The surface this binder covers has an exposed strand, a neighbouring helix and flanking loops, with hydrophobic side chains set among many charged ones. It belongs to a Roadblock/LAMTOR2 domain-containing protein from a Candidatus Lokiarchaeota archaeon, and the binder is a 125-residue nanobody.

Target sequence: MKDVINSTQICNFLDDVEHNFPNFVAAVISDSDGLPIGSKIPKGFQYQENILALEAITREKGFLENSNYIKVKVALNEDKSVRLLLLLNKPKNYLNGFKNLKRIVQRQMLF

Starting nanobody: QVQLVESGGGVVQPGRSLRLSCAASGSNFIILNMGWYRQAPGKQRELVASINGDSGSTNYADSVKGRFTISRDNSKNTMYLQMNSLKPEDTAVYYCYAWALVELDDRVLELDTYWGQGTQVTVSS

All structures and outcomes here are computed predictions, not laboratory measurements. Numbering runs sequentially along each chain, without an antibody scheme. Mutations are always in the binder, and the partners they contact are the target's.

At the start, the binder's CDR3 pairs backbone to backbone with target Lys71 and Lys73, while CDR1 and CDR2 meet the helix bearing Phe98, Lys99 and Lys102. Each variant is built on, and compared with, the best design so far, the incumbent.

Asp106→Pro replaces a CDR3 residue that makes a salt bridge and a backbone hydrogen bond with Lys92. The model says this strengthens the interface, and the variant becomes the incumbent. Proline only grazes Ile70 and Lys92, so contacts do not explain the gain. Its ring may hold the loop in a useful shape.

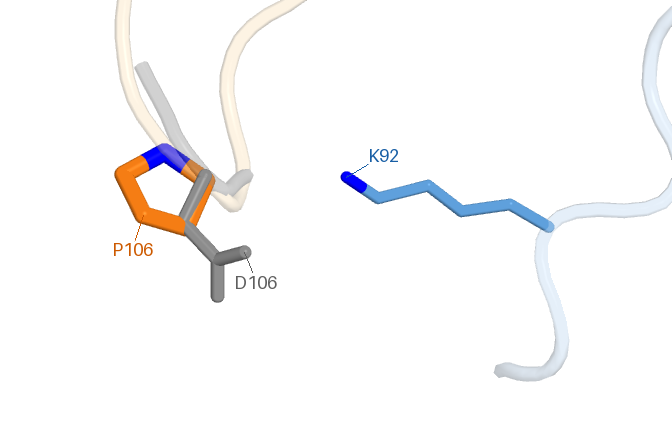
Asp106→Pro beside target Lys92, with the old side chain gray, the new one orange and target residues blue. Throughout, dashed lines are the polar contacts of just the one model drawn; the description keeps to bonds found in a majority of the models.

Asp105→Arg + Leu109→Tyr changes a CDR3 aspartate with no stable partner and a leucine lying against Ile70, Val72 and Phe98. The predicted interaction is stronger, and both mutations are kept. Arg105 forms a salt bridge with Glu65 and hydrogen-bonds to the backbone of Arg59 and Glu60. Tyr109 retains Ile70, Val72 and the strand pairing. Arginine's new contacts are a plausible cause, though the pair shares the credit.

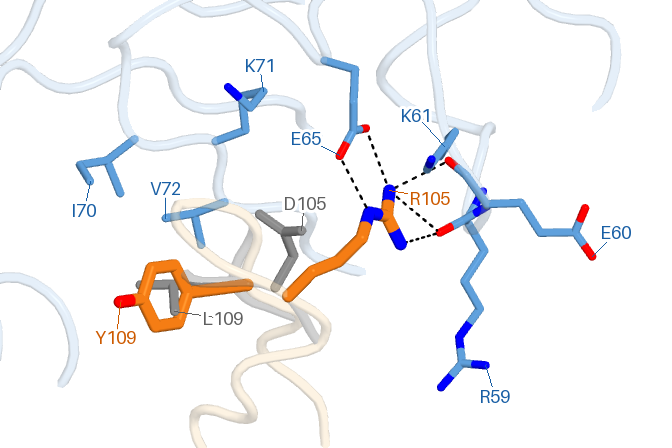
Asp105→Arg + Leu109→Tyr with target Arg59, Glu60, Glu65, Ile70 and Val72.

Asp54→Asn removes the CDR2 charge that pairs with Lys99. Predicted binding is essentially unchanged, and the incumbent stays. Asparagine still rests against Lys99, suggesting that a similar shape can do without the salt bridge.

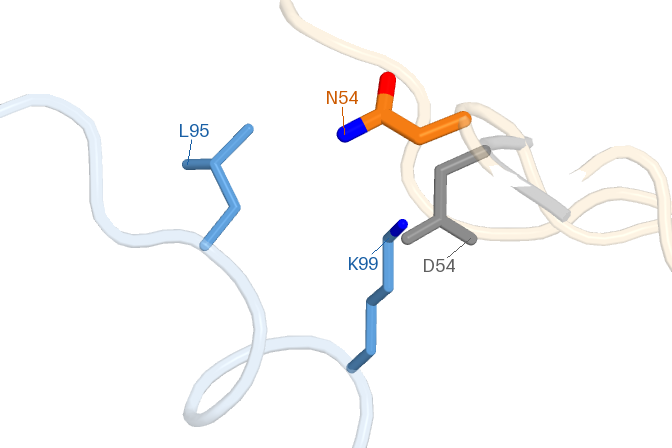
Asp54→Asn near target Leu95 and Lys99.

Arg105→Asn + Tyr109→Lys alters both the link to Glu65 and the ring covering Ile70 and Val72. Of the two designs, the better predicted binder is the incumbent. Asn105 hardly reaches Glu60, and Lys109 keeps Ile70 and the strand pairing but loses Val72. Either loss could be responsible.

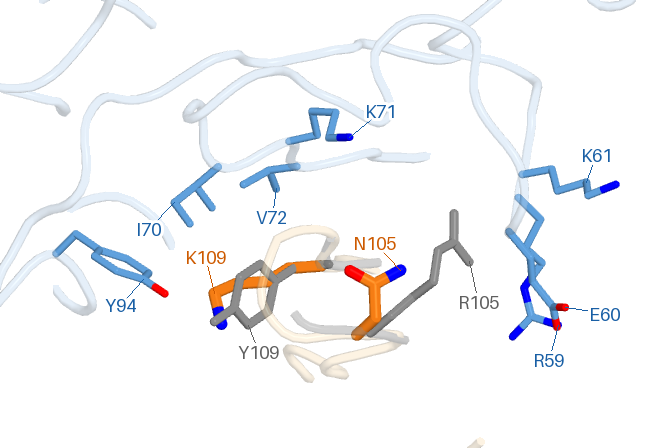
Arg105→Asn + Tyr109→Lys with target Arg59, Glu60, Ile70 and Val72.

Asn52→Glu puts an acid at a CDR2 position that has no steady partner in the incumbent. The model leaves the interface about as strong, and the mutation is not adopted. Glutamate only brushes Lys99: a nearby opposite charge apparently adds little unless it pairs.

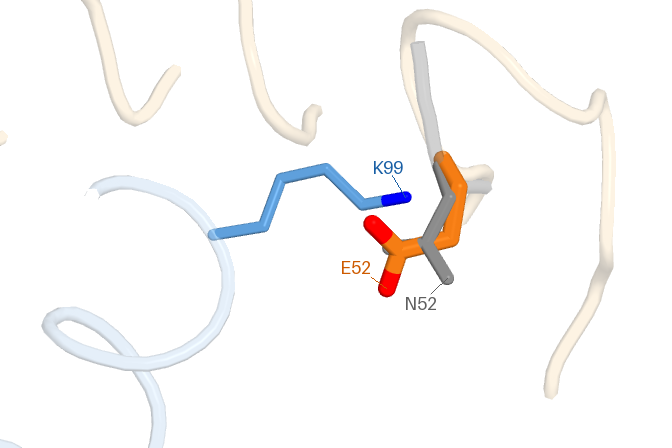
Asn52→Glu near target Lys99.

Leu104→Pro + Tyr109→Glu replaces CDR3 side chains resting on Arg59 and on Ile70 and Val72, respectively. The predicted interaction is much weaker. The model cannot place this variant with confidence, so there are no contacts to interpret. Proline might distort the loop, or glutamate might suit the hydrophobic patch poorly.

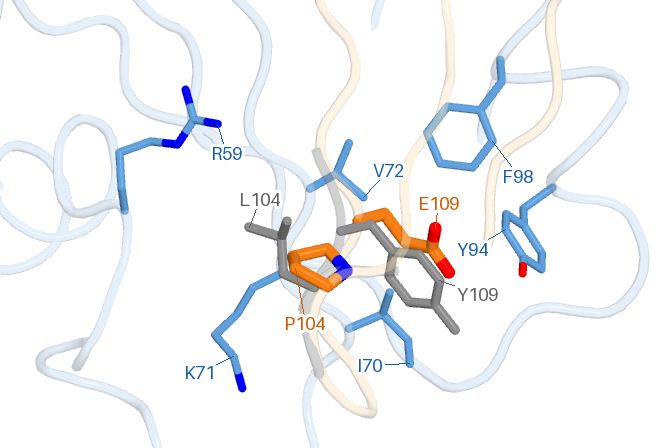
Leu104→Pro + Tyr109→Glu with target Arg59, Ile70, Val72 and Phe98.

Asp54→His + Leu111→Glu changes the partner of Lys99 and a CDR3 leucine that contacts Val74 and Phe98 and bonds to the Lys73 backbone. Predicted binding deteriorates sharply. His54 merely skims Leu95, while Glu111 keeps the backbone bond and Val74 but loses Phe98. A charge in this greasy site is probably costly, though histidine may contribute too.

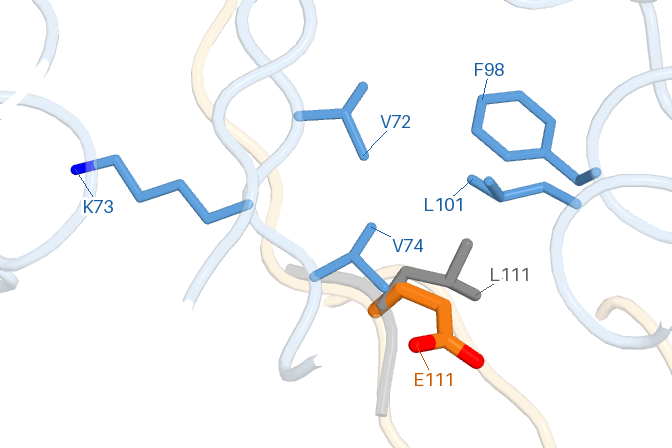
Leu111→Glu among target Val72, Lys73, Val74 and Phe98.

Asp54→Glu lengthens the acid paired with Lys99 by one carbon. The incumbent is the better predicted binder. The salt bridge disappears, leaving only glancing contact with Leu95 and Lys99. Since asparagine is tolerated, length seems to matter more than charge here.

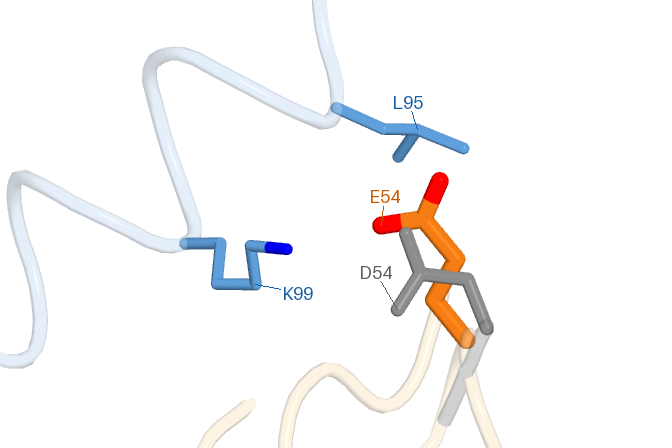
Asp54→Glu near target Leu95 and Lys99.

Leu104→Trp + Tyr109→Gln enlarges the residue against Arg59 and replaces the ring over Ile70 and Val72. The model says the interface weakens. Tryptophan still lies on Arg59, but glutamine keeps only the strand pairing. Lost hydrophobic cover is the likelier cause, although the two mutations are not separated.

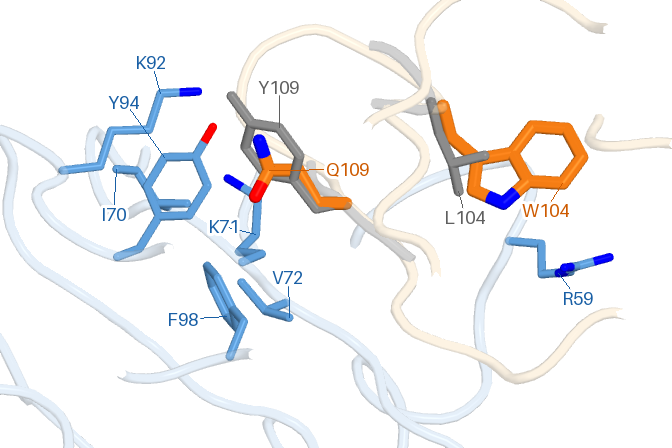
Leu104→Trp + Tyr109→Gln with target Arg59, Ile70, Val72 and Phe98.

Leu111→Pro changes, on its own, the residue that touches Val74 and Phe98 and pairs with Lys73. The predicted interaction is far weaker. Proline contacts Val72 and Val74, but Phe98 and the backbone bond are lost. Proline has no amide hydrogen to donate, so it likely disrupts the pairing. Both this and the glutamate variant give up Phe98, suggesting that the side chain matters as well.

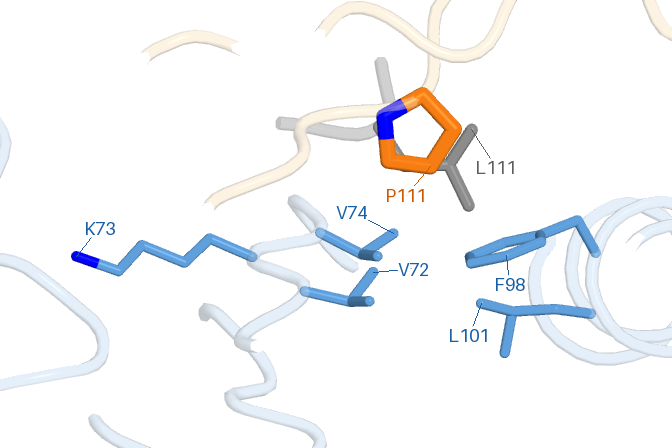
Leu111→Pro among target Val72, Lys73, Val74 and Phe98.

Trp99→Tyr + Glu110→Tyr alters two CDR3 residues. The tryptophan lies against Lys102 and hydrogen-bonds to the Phe98 backbone, and the glutamate pairs with Arg59. Predicted binding declines. Tyr99 preserves those contacts and adds a bond to the Lys102 backbone, whereas Tyr110 trades the salt bridge for contact with Lys73. That trade may be the cost, though the smaller ring at 99 could also matter.

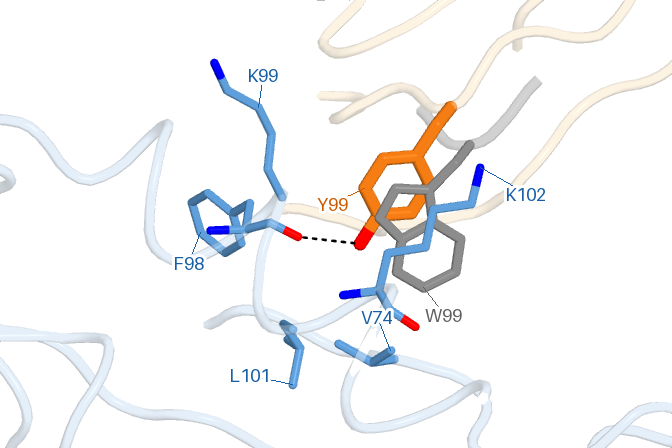
Trp99→Tyr beside target Phe98, Lys99 and Lys102.

Arg105→Asn, now alone, removes the side chain that engages Glu65 and the backbone of Arg59 and Glu60. The prediction favors the incumbent. Asparagine scarcely reaches Glu60 and Lys61. This isolates a contribution from arginine, probably through its combination of length, charge and hydrogen-bond donors.

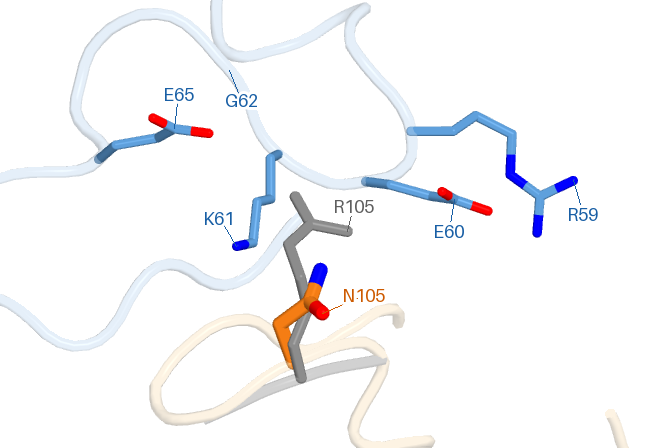
Arg105→Asn beside target Arg59, Glu60, Lys61 and Glu65.

Asn52→Asp + Val108→Thr changes the unpartnered CDR2 asparagine and a CDR3 valine resting on Lys71. The model says the interface strengthens, and this variant becomes the incumbent. Asp52 lies against Lys99 and forms the salt bridge that glutamate did not, while threonine keeps the Lys71 contact. The short acid is the likelier contributor, but neither mutation is tested alone.

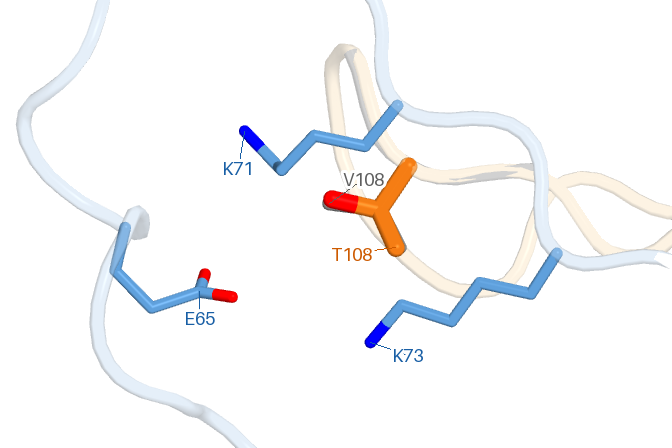
Val108→Thr near target Glu65, Lys71 and Lys73.

Arg107→Leu + Asp112→Glu replaces two CDR3 residues. The arginine bonds to the Ser67 backbone, touches Asn68 and sits near the like charge of Lys71, and the aspartate pairs with Lys80. The predicted interaction is neither stronger nor weaker, so the incumbent stays. Leucine loses Ser67 but keeps the backbone pairing with Lys71 and contacts Asn68 and Lys90. Glu112 bridges to both Lys80 and Arg83. Gains and losses may cancel, or both sites may be permissive.

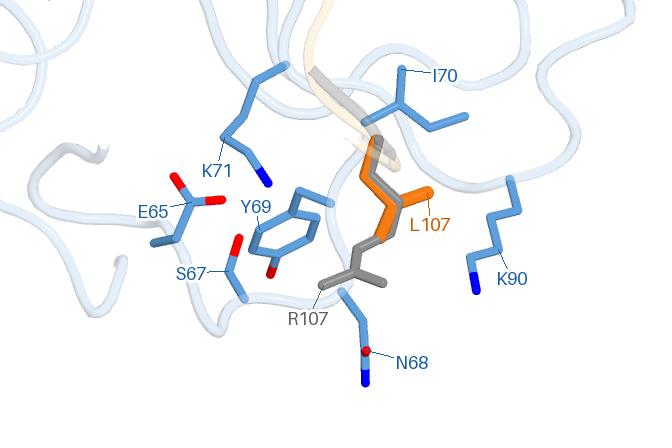
Arg107→Leu with target Ser67, Asn68, Lys71 and Lys90.

Tyr97→Val shrinks a residue at the base of CDR3 that lies against Lys102. Predicted binding worsens. Valine finds no lasting partner, and the binder's Leu32 and Leu104 lose contact with Lys99 and Arg59, respectively. The ring probably both covers the lysine and helps seat the binder.

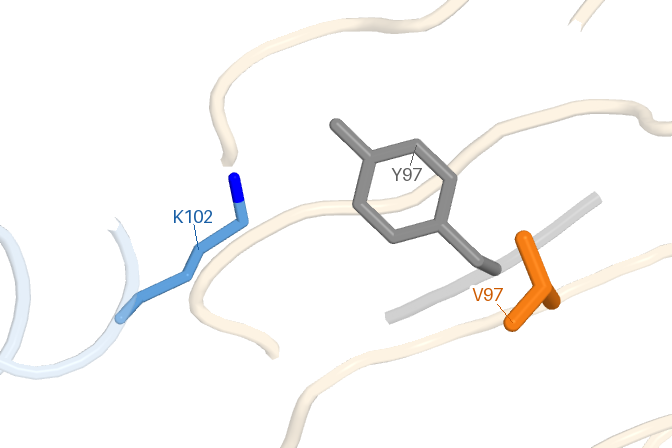
Tyr97→Val beside target Lys102.

Arg105→Pro + Tyr109→Phe removes the link to Glu65 and strips the hydroxyl from the ring on Ile70 and Val72. The incumbent is by far the better predicted binder. Pro105 makes no stable contact, and Phe109 keeps Ile70 and the strand pairing while exchanging Val72 for Phe98. Losing arginine is already known to hurt the prediction, and proline may also strain the loop, so phenylalanine cannot be judged separately.

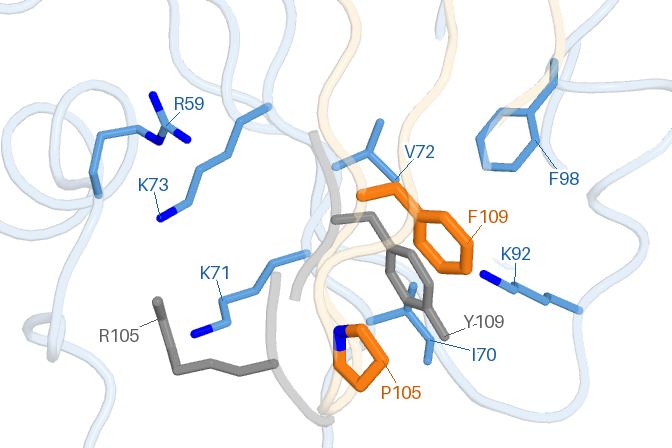
Arg105→Pro + Tyr109→Phe with target Arg59, Ile70, Val72 and Phe98.

Asp54→Gly + Leu101→Phe removes an acid paired with Lys99 and enlarges a CDR3 leucine touching Phe98. The model says the interface weakens greatly. Glycine hardly contacts Lys99, and although the new ring reaches Val72 as well as Phe98, the binder's Trp99 loses its bond to the Phe98 backbone. Crowding by the ring or a looser CDR2 could each explain this.

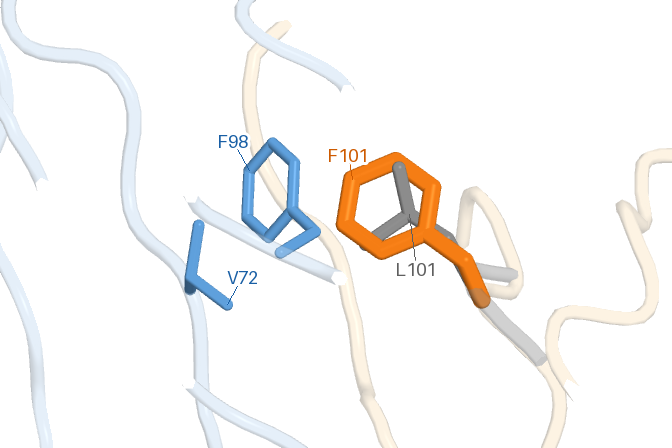
Leu101→Phe beside target Val72 and Phe98.

The best design overall carries Asn52→Asp + Asp105→Arg + Asp106→Pro + Val108→Thr + Tyr in place of Leu109. It is predicted to bind far better than the starting nanobody, with a confidently modelled interface.

Final nanobody: QVQLVESGGGVVQPGRSLRLSCAASGSNFIILNMGWYRQAPGKQRELVASIDGDSGSTNYADSVKGRFTISRDNSKNTMYLQMNSLKPEDTAVYYCYAWALVELRPRTYELDTYWGQGTQVTVSS

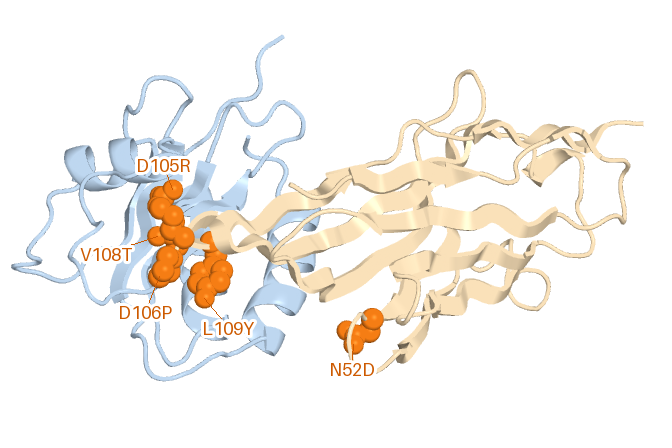
The final complex, with the target pale blue, the binder pale orange and side chains that differ from the start as orange spheres.

The predictions favor a binder whose CDR3 pairs with the target strand at Lys71 and Lys73, through binder positions 107, 109 and 111, and covers the hydrophobic patch of Ile70, Val72, Val74 and Phe98. Tyr109, Leu111 and Leu101 provide that cover, though tyrosine's advantage over leucine is never isolated. Around this core, the best-supported choices are arginine at 105 for the target loop around Glu60 and Glu65, an aromatic ring at 97 against Lys102, and proline at 106. Target Lys99 appears to prefer short partners, with aspartate at 52 and aspartate or asparagine at 54.

The predictions disfavor proline at 111, glutamate at 54, asparagine at 105 and valine at 97. Paired mutations also warn, less decisively, against charged or polar replacements on the hydrophobic patch, extra bulk at 101, proline at 104 or 105, and giving up the salt bridge between binder Glu110 and target Arg59.